# Fitting a nanobody to a mixed surface on HBZC1_16330

How does a protein grip a surface that is greasy in one place and charged in the next? Our site, on the UPF0102 protein HBZC1_16330 from Campylobacterales, set hydrophobic strand residues beside loops bearing carboxylates. A binder had to cover the former while offering partners to any polar groups it took away from water.

The target sequence: MSYAKGFLAEEIACAFLSAQGCVILARNFCCRYGEIDIIALKEEVLHFVEVKSRTHAEPLYAITPAKLGKIHQSIQVFLQENPMPYDFCIDALVIRGALGRHTLEWLENIGF

The starting nanobody: EVQLVESGGGLVQPGGSLTLSCAASGFTVSSAAMAWYRQAPGKKRELVAGITPRGRLKYADSVKGRFTISRDNAKNSVYLQMNSLRAEDTAVYYCAALIPYYGPGVSNLQYWGQGTLVTVSS

Modelled complex:
């Protein structure tokens, strides 16, 4: 996925999450274990969101155990650097189709 | 103007107790996530205890069962009751308010007190 395409998908994701009542706390948080696309706060819960772009024909979203482990390690780094009094969950936001004709699926709490 | 004023710090013997107070002005404590943080010399500032507007509580593992955070809306104040104090609890304690801002762009306002010193020693 090109940088320009991934940037547009992330902008769409942030706009959607904001419309759902989220406050966007950080974007593209990077550490030695990986990166987290969006970190948002909604109803006193931290949402660590992975943004995925898919065509309409692609299969259902799945996150591998290895990727999930890297996300958890990255969350620990973020919370050590930014201690907050909130519980958290891991989400996926799936954008399907061409930009401008896309659909969004927000899959909350897909982590462990 | 938002202000947080801590009080109640001091010198106490191991096993003793202290109550820290945080008086807030410029906002209503029930509308913010309120928290106590501490920083010992040479260490990072860490979350000790927090209470959210909905009343959800969070404690650091090192203080669970010994410390209690509470909120008094009538006095617009937050408290930290510290029992069974240990030498490793020695630190400057800070009251903080996290006030989410919902509007254009990314925003989350944080306000901090000046801190109050707690020393636990024989």
């Amino acid at each position: 996925m090109s940088y320009a395409k991934g940037f547009l998908a992330e902008e769409i994701a942030c706009a959607f999450l904001s419309a759902q009542g989220c406050v966007i706390l950080a974007r593209n948080f990077c550490c030695r274990y990986g990166e987290i696309d969006i970190i948002a706060l909604k109803e006193e819960v931290l949402h660590f969101v992975e943004v995925k772009s898919r065509t309409h024909a692609e299969p259902l979203y799945a996150i591998t155990p290895a990727k999930l482990g890297k996300i958890h390690q990255s969350i620990q780094v973020f919370l050590q650097e930014n201690p907050m009094p909130y519980d958290f969950c891991i989400d996926a936001l799936v954008i399907r189709g061409a930009l401008g004709r896309h659909t969004l699926e927000w899959l909350e709490n897909i982590g462990f | 103007e938002v202000q947080l004023v801590e009080s109640g710090g001091g010198l106490v013997q191991p096993g003793g107790s202290l109550t820290l107070s945080c008086a807030a002005s410029g906002f209503t404590v029930s509308s913010a996530a309120m928290a106590w943080y501490r920083q010992a010399p040479g260490k990072k500032r860490e979350l000790v205890a927090g209470i959210t507007p909905r009343g959800r509580l969070k404690y650091a593992d090192s203080v669970k069962g010994r410390f209690t955070i509470s909120r008094d809306n009538a006095k617009n104040s937050v408290y930290l009751q510290m029992n069974s104090l240990r030498a490793e609890d020695t630190a400057v304690y800070y009251c903080a308010a996290l006030i989410p801002y919902y509007g254009p762009g990314v925003s989350n306002l944080q306000y901090w007190g000046q801190g109050t010193l707690v020393t636990v020693s024989s």

All structures and outcomes here were computed, with each design judged at its predicted interface, and none was measured. Residues are numbered sequentially along each chain, without an antibody scheme.

At the start, the nanobody's CDR2 loop faced the target's Glu43 and Glu44 through Thr52 and Arg54. Binder Ala33, Tyr37, Lys58 and Leu98 met the target loop running from Pro83 to Tyr86. From CDR3, Pro100, Tyr102 and Val106 rested on the target's Leu41, Val23 and Leu25, respectively. Each candidate was made by mutating the best nanobody so far, which I will call the incumbent.

## 1. Proline 53 to serine

We began in CDR2, where Pro53 only grazed the target's Glu44. Serine in its place was predicted to diminish binding, and the starting design stayed. No reliable pose emerged, so I can only suggest that proline's rigid ring helped shape the loop in this sequence context.

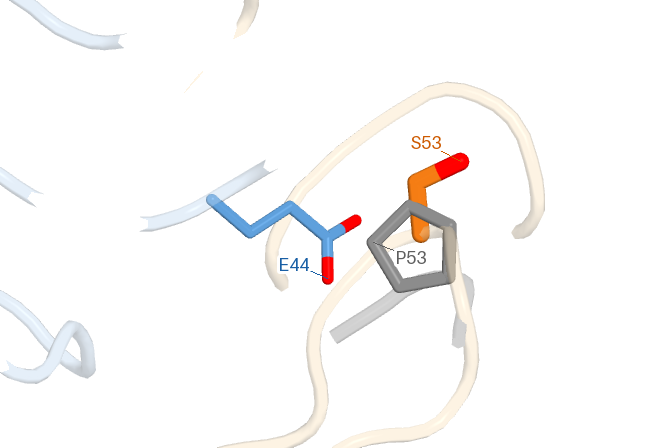
Proline 53 to serine beside target Glu44, with the old side chain gray, the new one orange and the target residue blue. The close-ups each come from a single predicted structure, whose polar contacts are dashed; only those that persist from model to model count as bonds in the text.

## 2. Proline 53 to asparagine

The same proline, at the fringe of target Glu44, next became asparagine, whose amide can donate and accept hydrogen bonds. This too was predicted to diminish binding and was dropped. The complex could not be placed confidently, leaving no evidence that the amide found a partner.

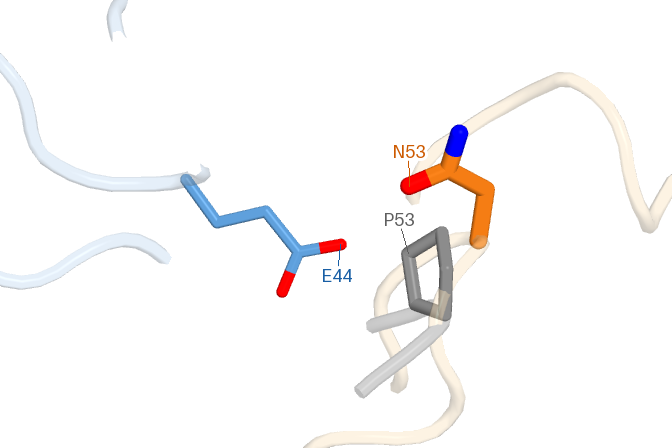
Proline 53 to asparagine, shown with target Glu44.

## 3. Tyrosine 101 to aspartate

In CDR3, Tyr101 brushed the target's Val23. Exchanging its ring for a short, acidic side chain was predicted to boost binding, and this candidate became the incumbent.

Asp101 touched Val23 just as lightly, and the gains lay elsewhere. Binder Leu47 settled against target Pro85, binder Leu98 reached target Tyr86, and binder Val106 formed a main-chain hydrogen bond with target Leu25. Perhaps removing the ring let the nanobody seat itself differently.

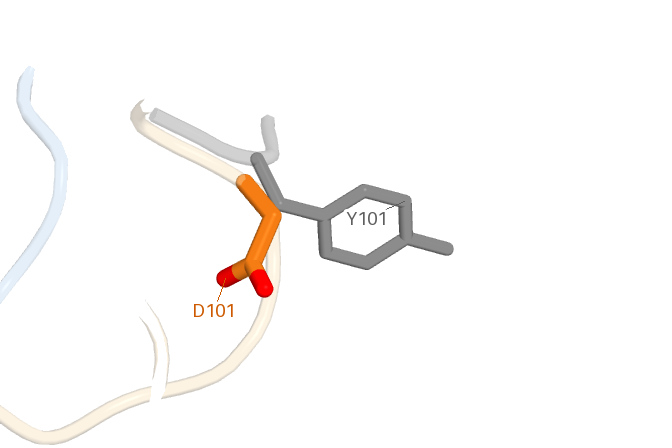
Tyrosine 101 to aspartate, with no target residue near enough to draw.

## 4. Proline 104 to asparagine

Pro104 made glancing contact with the target's Ile24. Asparagine left predicted binding essentially unchanged, so proline stayed. Asn104 did form a hydrogen bond to the backbone of that isoleucine, but such a bond may merely repay the cost of giving up water.

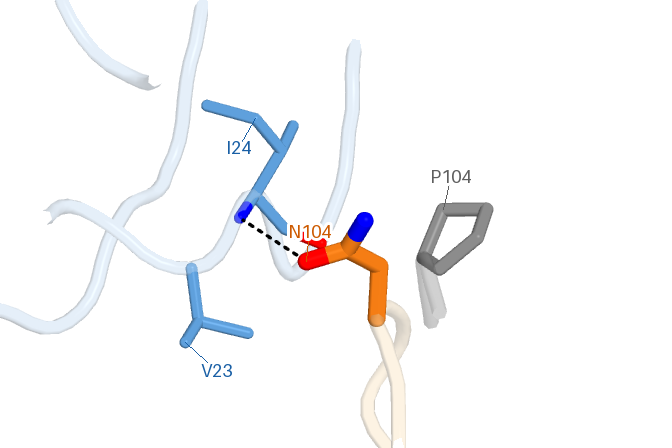
Proline 104 to asparagine, near target Val23 and Ile24.

## 5. Arginine 54 to tyrosine

Arg54 lay against the target's Glu43 and Glu44, and its backbone hydrogen-bonded to the latter. Tyrosine was predicted to diminish binding sharply, and the incumbent held. There was no dependable pose to inspect, but a flexible, positive side chain plausibly suited these glutamates better than a stiff, neutral ring.

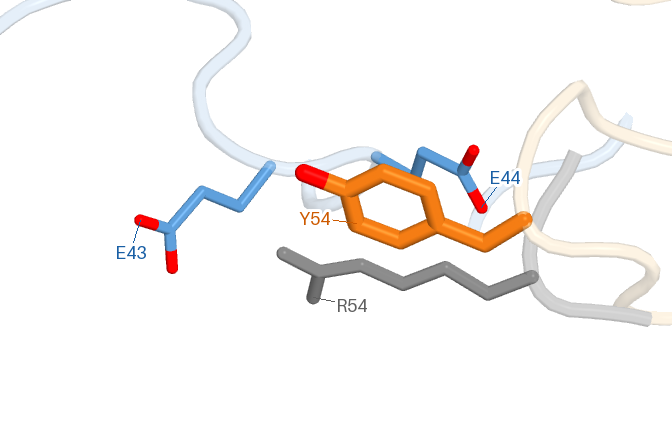
Arginine 54 to tyrosine, beside target Glu43 and Glu44.

## 6. Threonine 52 to tyrosine

Thr52 hydrogen-bonded to the target's Glu44 and nestled against both it and target Tyr86. Tyrosine retained a hydroxyl but carried it much farther out. The mutation was predicted to diminish binding greatly and was discarded. Its placement was uncertain, though the ring may have been too large for the space.

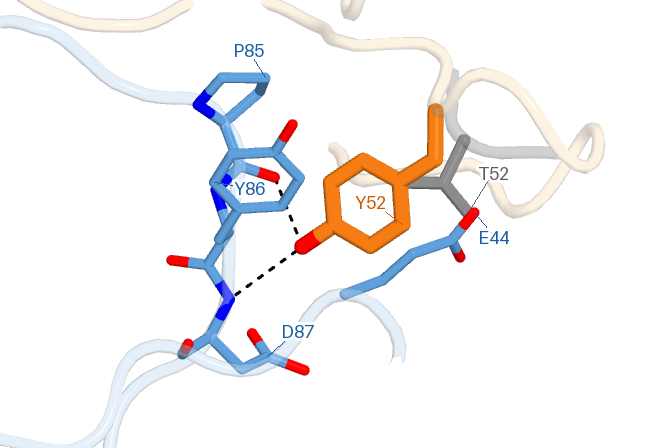
Threonine 52 to tyrosine, among target Glu44, Pro85, Tyr86 and Asp87.

## 7. Mutations at 54, 58, 105 and 106

This candidate combined arginine 54 to lysine, lysine 58 to arginine, glycine 105 to serine and valine 106 to serine. Arg54 had met the target's glutamates, while Lys58 had leaned on target Pro85 and bonded to the backbone of target Tyr86. Gly105 and Val106 had paired, backbone to backbone, with target Ile24 and Leu25. The valine had also rested among the target's Leu25, Phe78, Asn82 and Met84.

Together the mutations were predicted to diminish binding severely, and none was kept. No trustworthy pose resulted. Putting serine into a largely hydrophobic patch was a plausible cost, but no mutation was tested separately.

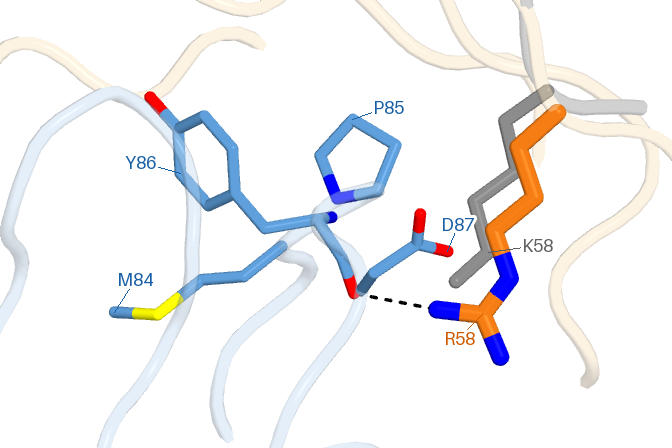
Lysine 58 to arginine, with target Met84, Pro85, Tyr86 and Asp87.

## 8. Arginine 56 to isoleucine

Arg56 only skimmed the target's Glu43, Glu44 and Val45. Isoleucine was predicted to diminish binding by a wide margin, so arginine remained. Those faint contacts hardly explained the loss, and the candidate had no reliable pose. Charge acts at a distance, however, and this acidic neighborhood may have favored a cation.

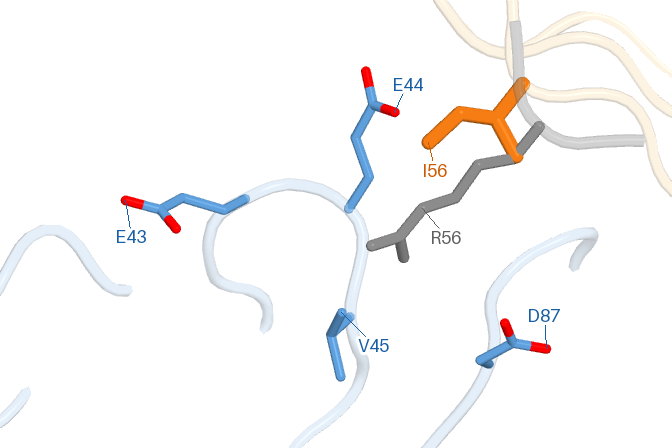
Arginine 56 to isoleucine, near target Glu43, Glu44, Val45 and Asp87.

## 9. Mutations at 35, 52, 53 and 109

Next came alanine 35 to valine, threonine 52 to glutamate, proline 53 to tyrosine and leucine 109 to isoleucine. In the incumbent, Thr52 and Pro53 both pressed on target Glu44, with the threonine also bonding to it and touching target Tyr86. Ala35 grazed target Pro85, and Leu109 brushed target Leu25 and Leu41.

The set was predicted to diminish binding heavily and was rejected, with no convincing pose. Repulsion between the new Glu52 and target Glu44 was one possible cause, and added bulk elsewhere was another.

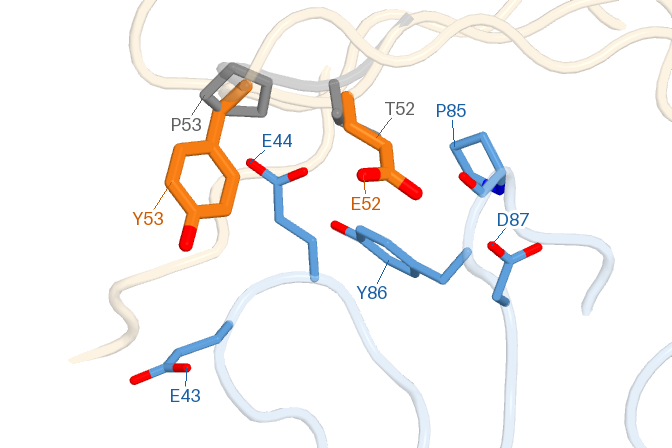
Threonine 52 to glutamate and proline 53 to tyrosine, laid onto the incumbent's pose with target Glu43, Glu44, Pro85, Tyr86 and Asp87.

## 10. Mutations at 52, 53, 54 and 105

Here the mutations were threonine 52 to arginine, proline 53 to histidine, arginine 54 to histidine and glycine 105 to tryptophan. The three CDR2 residues had all contacted target Glu44, and the glycine had bonded to the backbone of target Ile24.

This combination was predicted to diminish binding steeply, and the incumbent stood. The geometry was unresolved, but larger side chains in both loops could have crowded the interface.

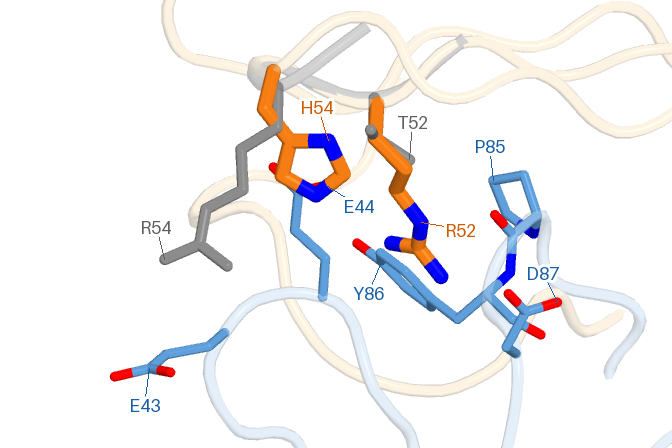
Threonine 52 to arginine and arginine 54 to histidine, laid onto the incumbent's pose with target Glu43, Glu44, Pro85, Tyr86 and Asp87.

## 11. Mutations at 53, 101, 105 and 106

This candidate joined proline 53 to threonine and aspartate 101 to arginine with glycine 105 to serine and valine 106 to leucine. Pro53 had rested on target Glu44, and Asp101 had grazed target Val23. Gly105 and Val106 had paired with the target's strand, with the valine's side chain in the patch around target Leu25.

These mutations were predicted to diminish binding strongly and were set aside. Disturbed backbone pairing was conceivable, but without a credible pose I cannot assign the blame.

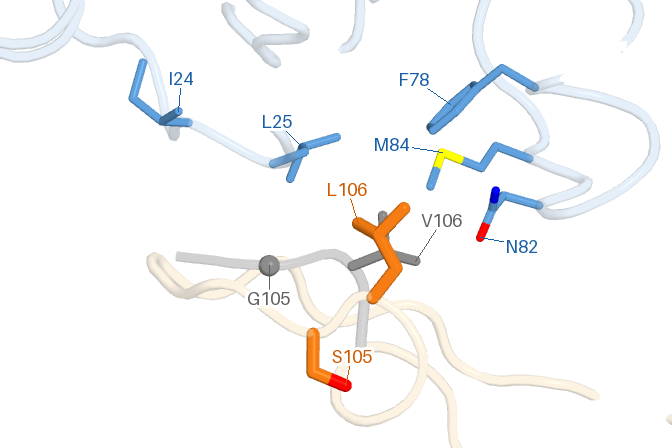
Valine 106 to leucine and glycine 105 to serine, with target Ile24, Leu25, Phe78, Asn82 and Met84.

## 12. Glycine 50 to proline

Gly50 lay just within reach of the target's Pro85. Proline was predicted to diminish binding drastically, so glycine stayed. No pose was dependable. Proline restricts the backbone and removes an amide hydrogen, which may have distorted the nanobody at the base of CDR2.

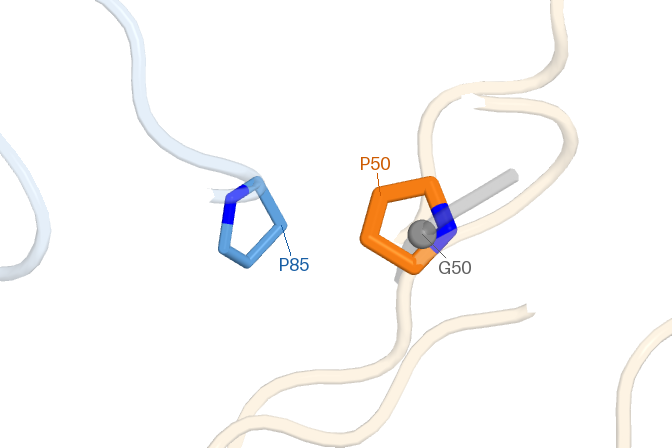
Glycine 50 to proline, beside target Pro85.

## 13. Alanine 35 to serine

Ala35 also sat at the edge of target Pro85. Adding a hydroxyl was predicted to diminish binding, and the incumbent remained. With the pose uncertain, one guess is that the polar group lacked a partner in a sheltered spot.

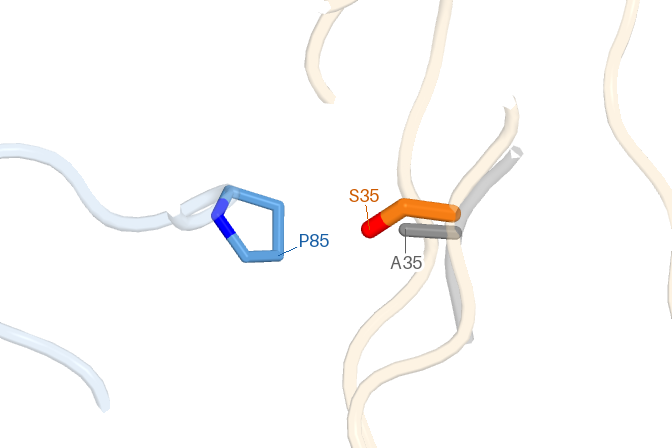
Alanine 35 to serine, beside target Pro85.

## 14. Valine 106 to isoleucine

Val106 bonded to the backbone of target Leu25 and touched the target's Leu25, Phe78, Asn82 and Met84. Isoleucine, one carbon larger, was predicted to boost binding and gave us a new incumbent, which also carried Asp101.

Ile106 preserved all those contacts, and binder Pro104 now settled onto target Ile24. Isoleucine probably filled the patch more fully while keeping valine's beta branch, a shape that favors an extended backbone.

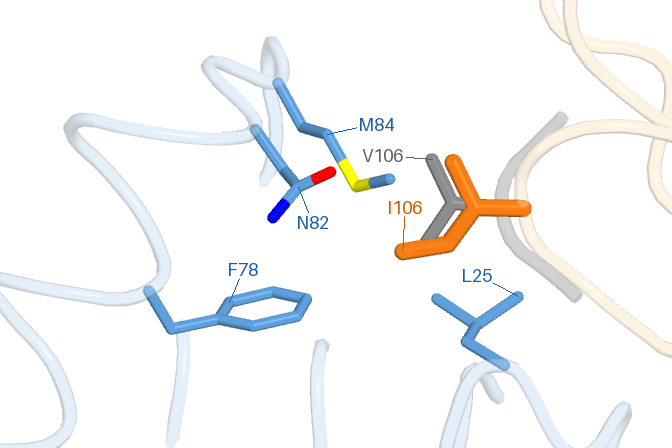
Valine 106 to isoleucine, among target Leu25, Phe78, Asn82 and Met84.

## 15. Threonine 52 to lysine

Thr52 still bonded to target Glu44 and touched target Tyr86, and lysine brought a positive charge to that spot. It was predicted to diminish binding greatly, so threonine stayed. No reliable pose was found. Every replacement tried here was longer than threonine, suggesting that fit mattered more than charge, although only tyrosine and lysine were tested alone.

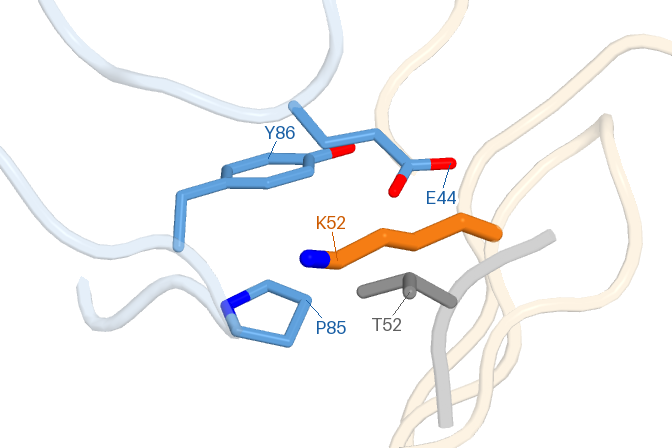
Threonine 52 to lysine, with target Glu44, Pro85 and Tyr86.

## 16. Mutations at 53, 101, 104 and 110

This candidate carried proline 53 to serine, aspartate 101 to arginine, proline 104 to serine and glutamine 110 to isoleucine. In the incumbent, Pro53 grazed target Glu44, Asp101 had no steady contact, Pro104 lay on target Ile24, and Gln110 brushed target Pro83 and Met84. The combination was predicted to boost binding, and all four mutations were kept.

Ser53 now hydrogen-bonded to target Glu44 through both side chain and backbone. Arg101 skimmed target Val23, while Ser104 and Ile110 made no lasting contact. Binder Arg56 gained a salt bridge to target Asp87, and binder Pro100 reached target Val23. In exchange, binder Thr52 and the backbone of binder Arg54 lost their bonds to Glu44, and Thr52 left target Tyr86.

Recall that serine 53 alone had fared worse in the starting design. Its value apparently depended on the surrounding sequence, and no single mutation could claim this gain.

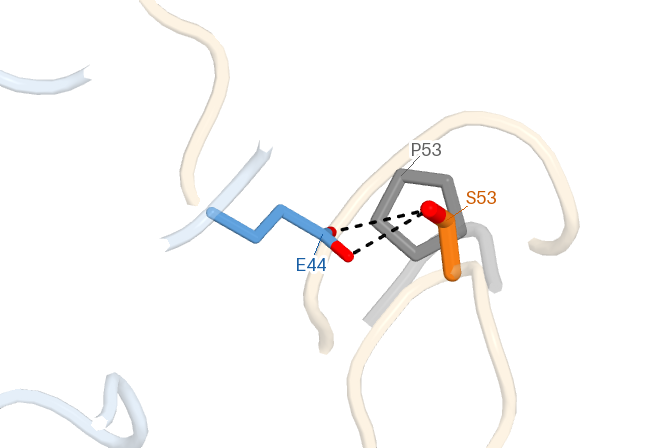
Proline 53 to serine, shown with target Glu44.

## What this target wants from a binder

Candidate 16 was the best overall, with this sequence: EVQLVESGGGLVQPGGSLTLSCAASGFTVSSAAMAWYRQAPGKKRELVAGITSRGRLKYADSVKGRFTISRDNAKNSVYLQMNSLRAEDTAVYYCAALIPRYGSGISNLIYWGQGTLVTVSS

It differed from the start by Ser53, Arg101, Ser104, Ile106 and Ile110. Together these were predicted to boost binding greatly, though confidence in the modelled interface was only moderate.

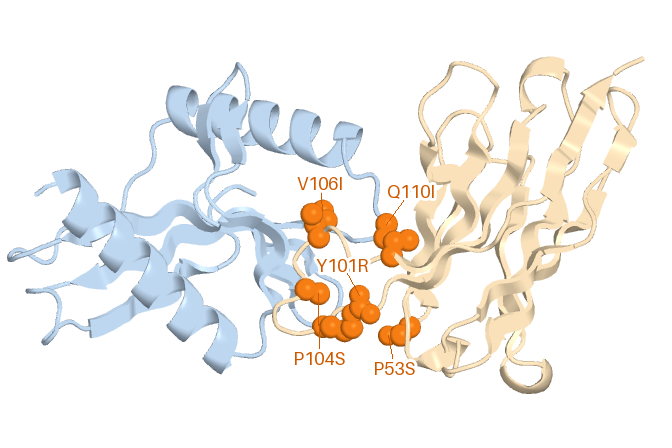
The whole final complex, with the target pale blue, the binder pale orange and the side chains that differ from the start as orange spheres.

At the target's hydrophobic strand, the predictions favor a nonpolar, beta-branched residue at binder position 106, with isoleucine ahead of valine and its backbone paired with target Leu25. Binder Pro100 and Tyr102 covered target Val23 nearby. Binder Ala33, Tyr37, Leu47, Lys58 and Leu98 held the target's Pro83 to Tyr86 loop through packing and hydrogen bonds to its backbone, though none was varied alone.

Facing the acidic loops, the predictions favor a compact threonine at 52 and arginines at 54 and 56, with serine at 53 supported only in the final combination. They argue against long side chains at 52, uncharged replacements for those arginines, proline at 50 and serine at 35. Glycine remains the cautious choice at 105, since its replacements appeared only in combinations predicted to bind much more weakly.